# Nanobody substitutions at the interface with ICEBs1 excisionase

The target was the ICEBs1 excisionase from Bacillota.

Target sequence: MSRDRKIVNIDRKEDELSQITMLNAKDVQKILQVSQAKAYEIIRSLNMELKEKGFYVLQGKINKDYFEERFYGKG

Starting nanobody, numbered sequentially along the chain: QVQLQESGGGLVQAGGSLRLSCAASGNIADSLYAGWYRQAPGKERELVAGIKIVGVTDYADSVKGRFTISRDNAKNTVYLQMNSLKPEDTAVYYCAVSDDIGGFGIDAMDYWGQGTQVTVSS

The predicted pose of the binder on its target:
């Protein structure tokens, strides 16, 4: 953990590097079966939530773990 | 831009079943959240059942095992199958959908139907 602070929320097998996987609009469109325009809107909205929580974001991409929590998580 | 119309409500005896339908005038394939809510006289509107675009569902504890929400994007329709109905299920039932990532909260819903009355007699 102290070895790699960019992945702050998992915990982690000793020798397994935690990698941040990003989804682009094409990935979101495939996963959700939405229009391309909607996929970009979703990415923008999720990144606004992450920015409000103090995270840096990449334009046009969304952290896969956050995407999955918001859509596949309960609640 | 989306108009919702509920149908399938009515009077039913306790233990009976009803199937509510929510027909949308616009395309709901891009709607991220859809849900059924109810409001009995003198009570606040509450979530009964919700469904995310990926198919994950959420149910009020009082209806788990008795109600099933589903959506059919090809028919532009959201359904609520209501089994083993009880008098306390009596309420106006509302359909709602959201185009955004706000969840199932009442304040997060973008479009609401007009409601359909469900009355369960003993």
């Amino acid at each position: 953990m102290s070895r790699d602070r960019k992945i702050v929320n998992i915990d982690r097998k000793e020798d397994e590097l935690s990698q941040i996987t990003m989804l682009n609009a094409k990935d979101v469109q495939k996963i959700l079966q939405v229009s391309q325009a909607k996929a970009y809107e979703i990415i923008r909205s999720l990144n606004m939530e992450l920015k409000e929580k103090g995270f840096y974001v990449l334009q046009g991409k969304i952290n896969k773990d956050y995407f999955e929590e918001r859509f596949y998580g309960k609640g | 831009q989306v108009q919702l119309q509920e149908s399938g409500g009515g009077l039913v005896q306790a233990g009976g079943s009803l199937r509510l339908s929510c027909a949308a005038s616009g395309n709901i394939a891009d709607s991220l959240y859809a849900g059924w809510y109810r409001q009995a006289p003198g009570k606040e509107r509450e979530l009964v059942a919700g469904i995310k675009i990926v198919g994950v569902t959420d149910y009020a504890d009082s209806v788990k095992g008795r109600f099933t929400i589903s959506r059919d994007n090809a028919k532009n329709t959201v359904y609520l199958q209501m089994n083993s109905l009880k008098p306390e299920d009596t309420a106006v039932y509302y359909c709602a959908v959201s185009d955004d990532i706000g969840g199932f909260g009442i304040d997060a819903m973008d479009y609401w139907g007009q409601g359909t009355q469900v009355t369960v007699s003993s």

All structures and binding effects described here were predicted by computer, and none was measured.

## The CDR3 and CDR2 contacts

The first design carried I101R in the nanobody's CDR3, and its predicted binding was weaker than that of the starting sequence. The isoleucine had rested against S45, L46 and E49 of a target helix, while its backbone hydrogen-bonded to the target's R70. Arginine might in principle have paired with E49, but the model could not place this variant with confidence. A long, charged side chain was probably a poor substitute for a compact hydrophobic one beside L46.

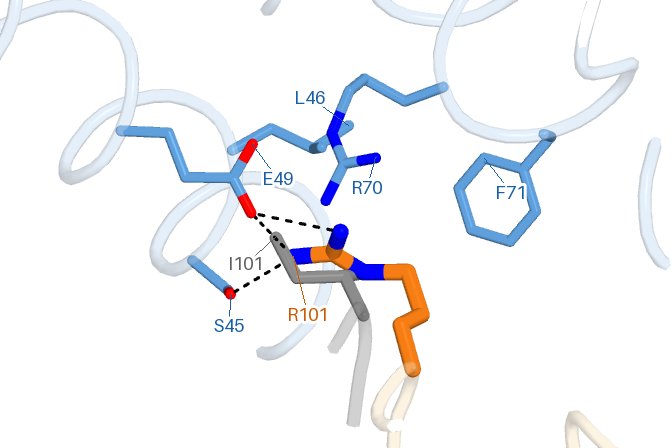
I101R is shown near target S45, L46, E49 and R70, with the old side chain in gray, the new one in orange and target residues in blue. The close-ups each come from a single predicted structure, whose polar contacts are dashed; the description keeps to bonds found in a majority of the models.

V56S, in CDR2, also weakened predicted binding. The valine had leaned on the aromatic ring of the target's Y72, and the serine variant had no reliable bound arrangement. Serine is smaller and polar, so it presumably offered that ring too little nonpolar surface.

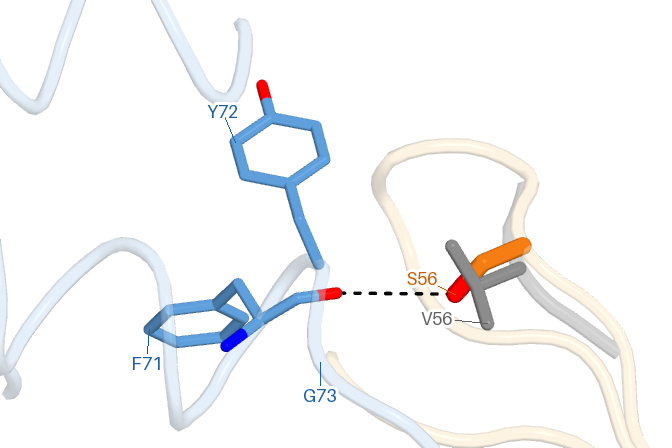
V56S is shown with target F71, Y72 and G73.

Nearby in CDR2, I53W was computed to be strongly unfavorable. The isoleucine had fitted against the target's L32 and F71. No dependable complex emerged with tryptophan, which suggested that this hydrophobic patch had little room for a rigid double ring. The starting design remained the parent sequence.

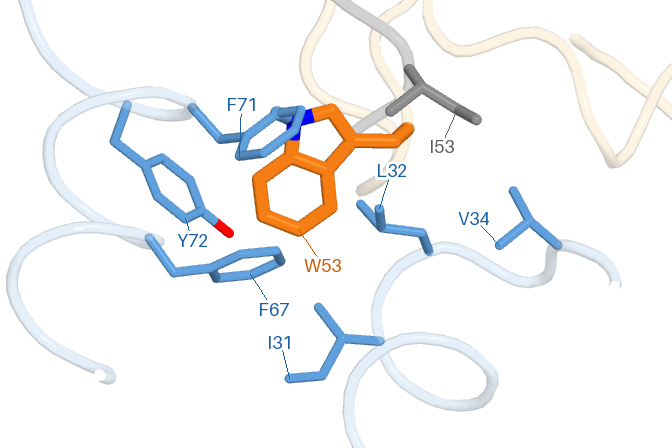
I53W is shown among target I31, L32, V34 and F71.

## The loops around the target's R70 and F71

The next design combined Y33F in CDR1 with I101V in CDR3, and predicted binding became much stronger. The nanobody's Y33 had only grazed the target's R70, whereas F33, lacking the hydroxyl, lay against both R70 and F71. V101 kept the backbone hydrogen bond to R70 and the contacts with S45 and L46, but now touched the target's I42 instead of E49.

Elsewhere in CDR1, the nanobody's L32 picked up the target's K38, while D30 let go of K38 and lost its hydrogen bonding to the target's S35. Closer nonpolar packing may have outweighed that loss, although this design could not divide the credit between the substitutions. Both were carried into the new parent sequence.

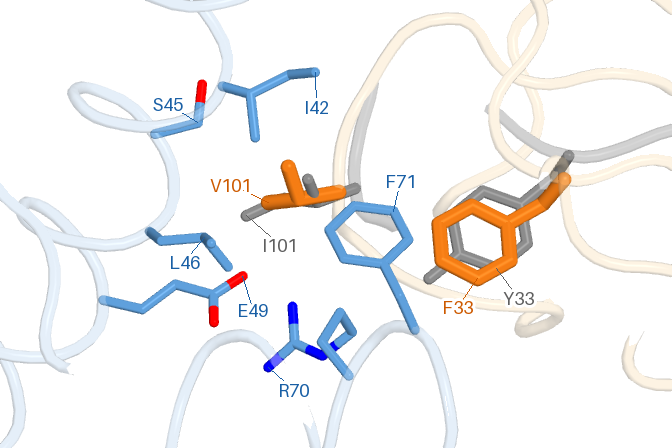
Y33F and I101V are shown with target I42, S45, L46, R70 and F71.

On this background, V56S again gave weaker predicted binding. This time the contacts could be read: serine gave up the valine's packing against the target's Y72 and hydrogen-bonded to the backbone of F71, which the nanobody's V54 now also touched. The new polar contact apparently did not make up for the lost cover over the tyrosine ring, and V56 stayed.

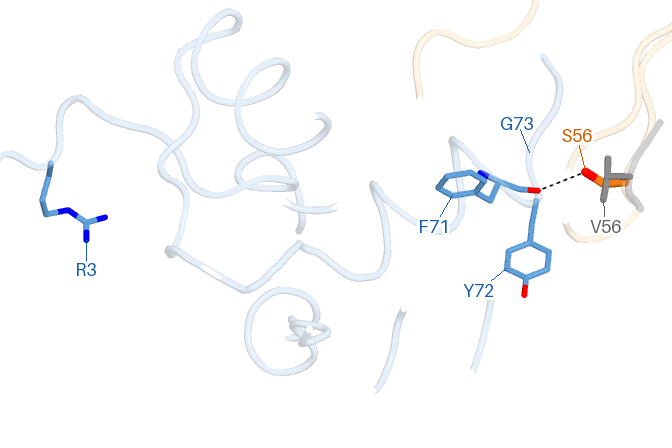
V56S is shown beside target F71, Y72 and G73.

With L32Y in the nanobody's CDR1, predicted binding was far weaker. In the parent sequence, the leucine had sat against the target's I42, F71 and K38. The tyrosine variant could not be positioned reliably, perhaps because a longer, flat side chain ending in a hydroxyl did not fit where a branched aliphatic one had.

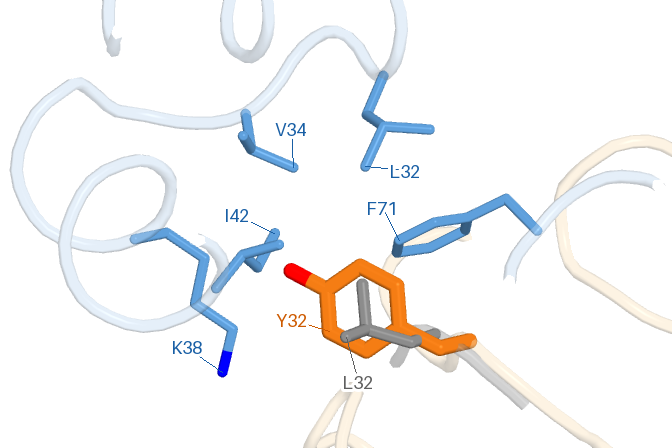
The nanobody's L32Y is shown with target K38, I42 and F71.

K52R in CDR2 was computed to be favorable. The lysine had lain along the target's F71 and hydrogen-bonded to the backbones of R70 and G73. Arginine preserved the F71 contact and the bond to R70 but not the bond to G73, and the nanobody's L32 lost touch with the target's K38. These losses did not explain the gain, though a flat guanidinium group is generally well suited to backbone carbonyls and aromatic neighbors. R52 joined the parent sequence.

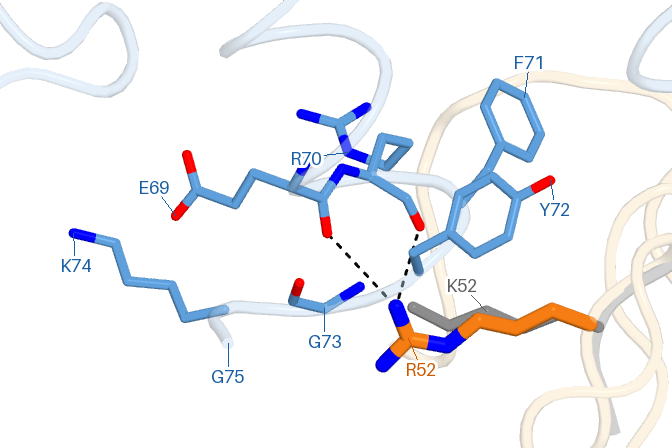
K52R is shown near target R70, F71, Y72 and G73.

## The helical face at I42, S45 and L46, and the patch at Y72

Pairing V101F with G102F in CDR3 made predicted binding much weaker. V101 had been seated against the target's I42, S45 and L46, while G102 had only brushed E49 and R70. With adjacent phenyl rings there, the bound orientation became uncertain. Crowding against the helix or loss of glycine's backbone freedom could have been responsible, and the two could not be separated.

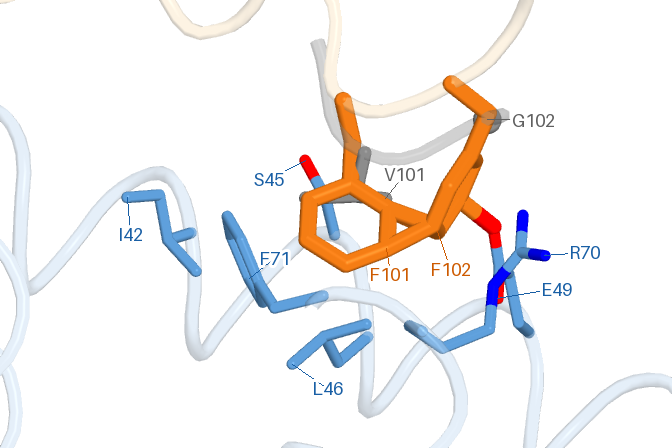
V101F and G102F are shown with target I42, S45, L46, E49 and R70.

V101R on its own was computed to be strongly unfavorable. As with the earlier arginine at this position, no trustworthy complex was obtained. The valine's contacts with the target's I42 and L46 pointed to a nonpolar site, where a long side chain with a charged tip would be hard to accommodate.

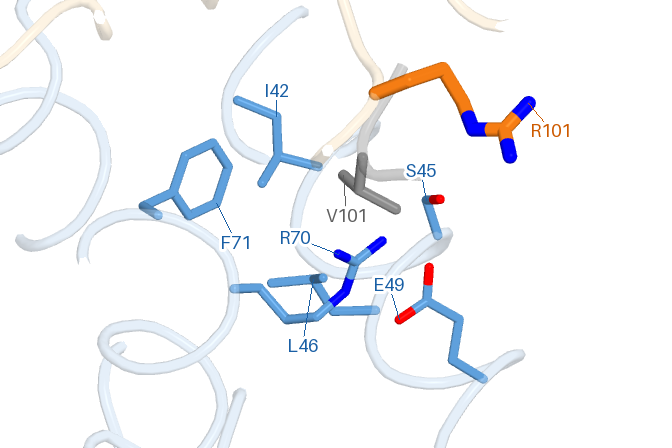
V101R is shown facing target I42, S45, L46 and E49.

Predicted binding was also far weaker for D100A together with V101L, both in CDR3. In the parent sequence, D100 had hydrogen-bonded to the target's S45, right beside the valine's seat on the helix. Alanine could not supply that side-chain bond and leucine added bulk, but the variant's placement was too uncertain to show which mattered.

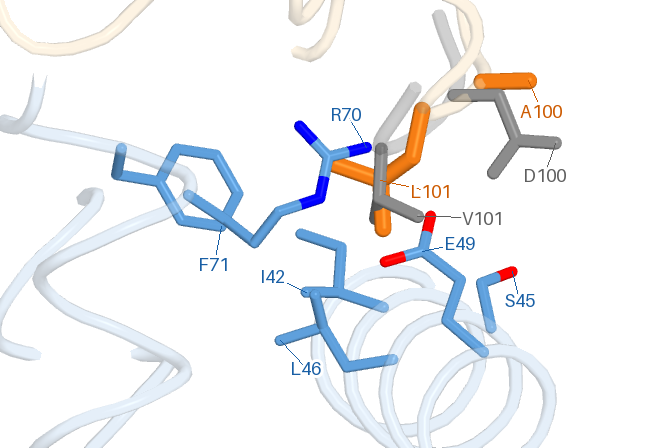
D100A and V101L are shown near target I42, S45 and L46.

In CDR2, the combination of I53W and V54L was computed to be highly unfavorable. I53 had been in contact with the target's F71, and V54 with Y72. After both were enlarged, the nanobody had no well-defined position on the target. Tryptophan alone had already been very costly in the starting design, so this result said little about the leucine.

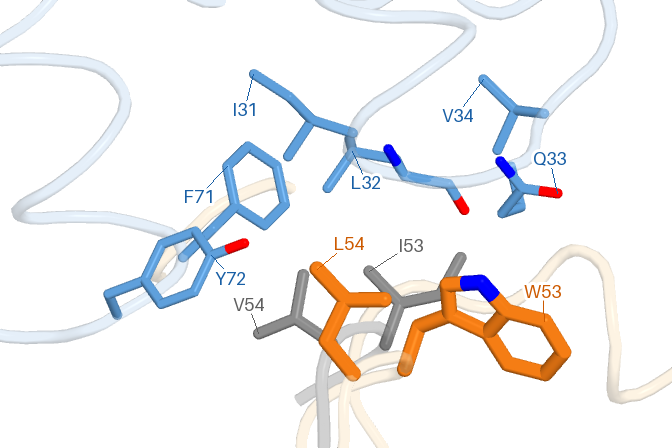
I53W and V54L are shown near target L32, F71 and Y72, with the variant laid onto the earlier design's pose.

V101W in CDR3 greatly weakened predicted binding as well, and left no reliable model of the complex. Tryptophan offers ample nonpolar surface, so hydrophobicity alone did not seem to be enough. The space that valine had filled against the target's I42, S45 and L46 was probably too small for it.

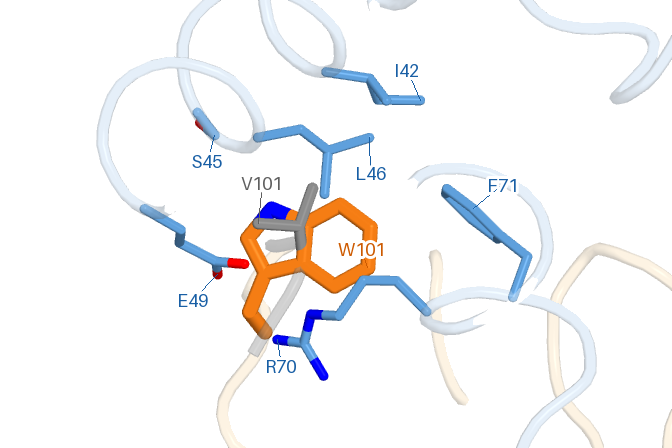
V101W is shown with target I42, S45, L46 and R70.

A design with V54M in CDR2 and D100T in CDR3 had much weaker predicted binding. It put a longer, flexible side chain where valine had met the target's Y72, and a neutral hydroxyl where aspartate had hydrogen-bonded to S45. The complex could not be modelled with confidence, and with separate sites altered, neither substitution could be singled out.

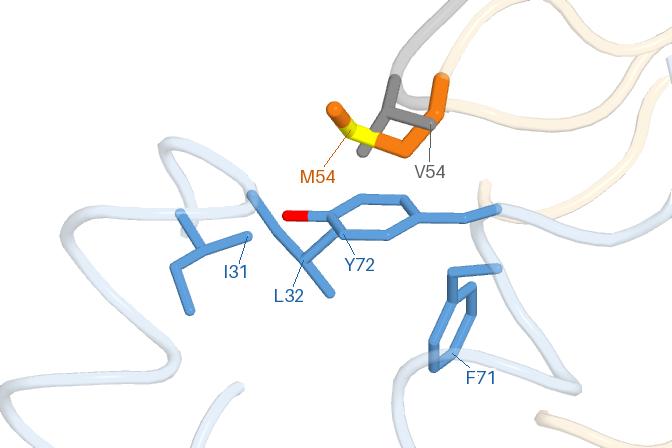
V54M is shown near target I31, L32, F71 and Y72.

Even the conservative V101L was computed to be strongly unfavorable on its own. Leucine kept the contacts with the target's S45 and L46 and the backbone bond to R70, but exchanged I42 for F71. The effects spread to the other loops: the nanobody's F33 came away from R70 and F71, R52 came away from F71, and D30 returned to the target's S35 and K38.

The larger side chain seemed to have shifted the nanobody at the expense of its packing around F71. Leucine might therefore have accounted for the earlier D100A and V101L result without any contribution from the alanine.

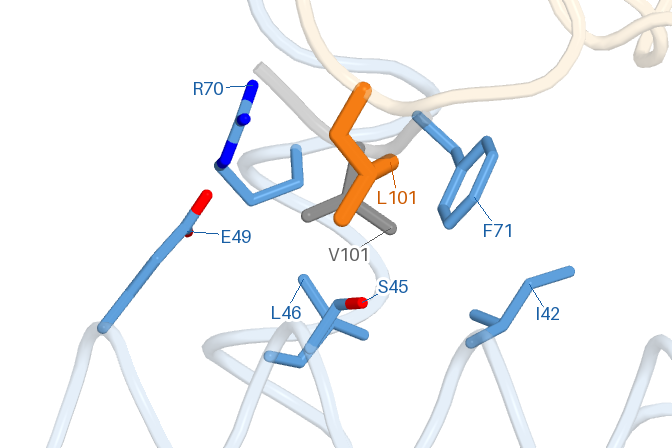
V101L is shown with target I42, S45, L46, R70 and F71.

Restoring the original residue with V101I made predicted binding far weaker too. Isoleucine retained the valine's contacts with the target's I42, S45, L46 and R70 and also reached E49, so no lost contact explained the result. Its extra carbon may simply have made the fit too tight. With F33 and R52 held constant, this design showed that valine itself mattered in this background, while the separate contribution of Y33F remained unknown. The parent sequence kept V101.

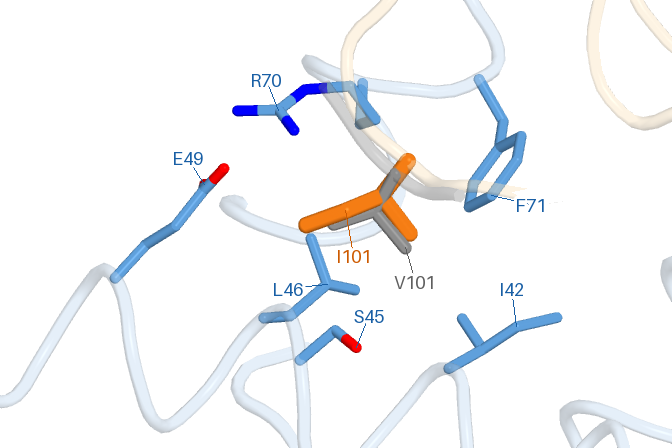
V101I is shown against target I42, S45, L46 and E49.

## The CDR1 edge and the flanks of the interface

S31I in the nanobody's CDR1 gave stronger predicted binding. Neither the serine nor the isoleucine made a persistent contact with the target, but the neighboring D30 now rested against the target's V34. Any benefit was probably indirect, perhaps through the influence of a beta-branched residue on the shape of the loop. The substitution was added to the parent sequence.

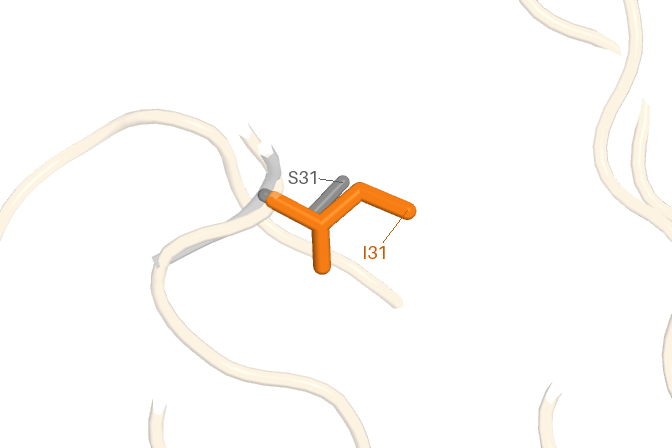
S31I is shown with no target residue close enough to be drawn.

V56A in CDR2, made together with G103N in CDR3, was computed to be very unfavorable. Alanine still touched the target's Y72, and asparagine, like the glycine, only skimmed R70. However, the backbone hydrogen bond to R70 passed from the nanobody's V101 to G102, V101 gained a contact with the target's F71, and F33 lost its contact with R70. A rearranged CDR3, thinner cover over Y72, or both could have caused the decline.

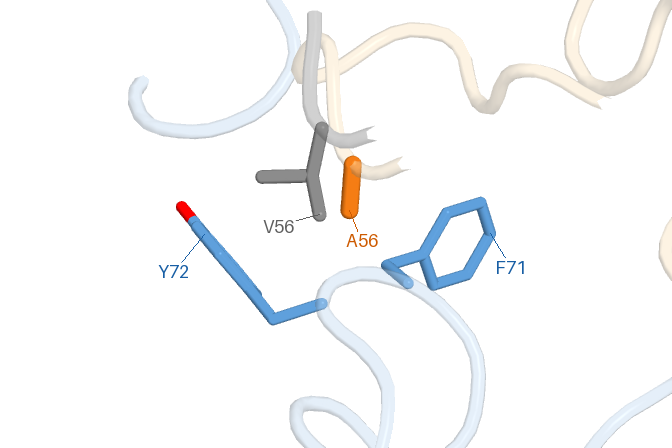
V56A is shown beside target F71 and Y72.

With V54L in CDR2 and G103S in CDR3, predicted binding was much weaker than for the parent sequence. V54 had packed against the target's Y72 and G103 had lain at the fringe of R70, but the variant had no dependable bound structure. Extra bulk at 54 and lost flexibility at 103 were both plausible causes, and neither was tested alone.

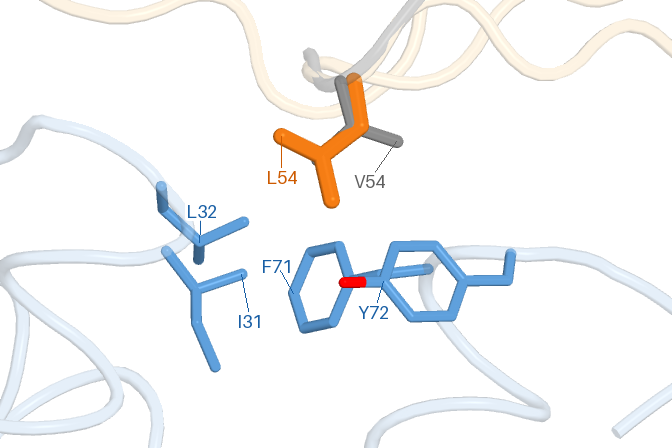
V54L is shown near target I31, L32, F71 and Y72.

## What the target favored

The best design overall carried S31I, Y33F, K52R and I101V. Its interface was modelled with confidence, and its predicted binding was much stronger than that of the starting nanobody.

Final sequence: QVQLQESGGGLVQAGGSLRLSCAASGNIADILFAGWYRQAPGKERELVAGIRIVGVTDYADSVKGRFTISRDNAKNTVYLQMNSLKPEDTAVYYCAVSDDVGGFGIDAMDYWGQGTQVTVSS

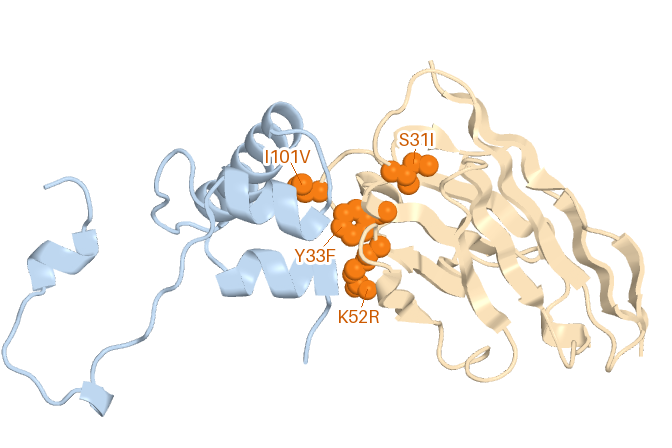
The whole final complex is shown with the target in pale blue, the nanobody in pale orange and the side chains that differ from the start as orange spheres.

The predictions favored close, largely nonpolar packing around the target's F71 and Y72. The nanobody's L32, F33, R52 and I53 surrounded F71, while R52, V54 and V56 covered Y72. Medium-sized aliphatic side chains were preferred to large aromatics at 32 and 53, and valine to serine at 56. Arginine was preferred to lysine at 52, where it also hydrogen-bonded to the backbone of the target's R70. At the edge, isoleucine was favored over serine at the nanobody's position 31, with D30 against the target's V34.

The clearest computed preference was at position 101, where the target's I42, S45 and L46 suited a small, beta-branched hydrophobic residue. Valine was favored over isoleucine, leucine, tryptophan and arginine. The nanobody's polar contacts here ran from the V101 backbone to R70, from the D99 backbone to K38, and from D100 to S45.

V54, D100, G102 and G103 were changed only in pairs of substitutions, all computed to be unfavorable, so keeping them was the cautious choice rather than a demonstrated need. Overall, the predictions argued against adding bulk at 32, 53 and 101, putting charge at 101, or trading the packing on Y72 for a hydrogen bond.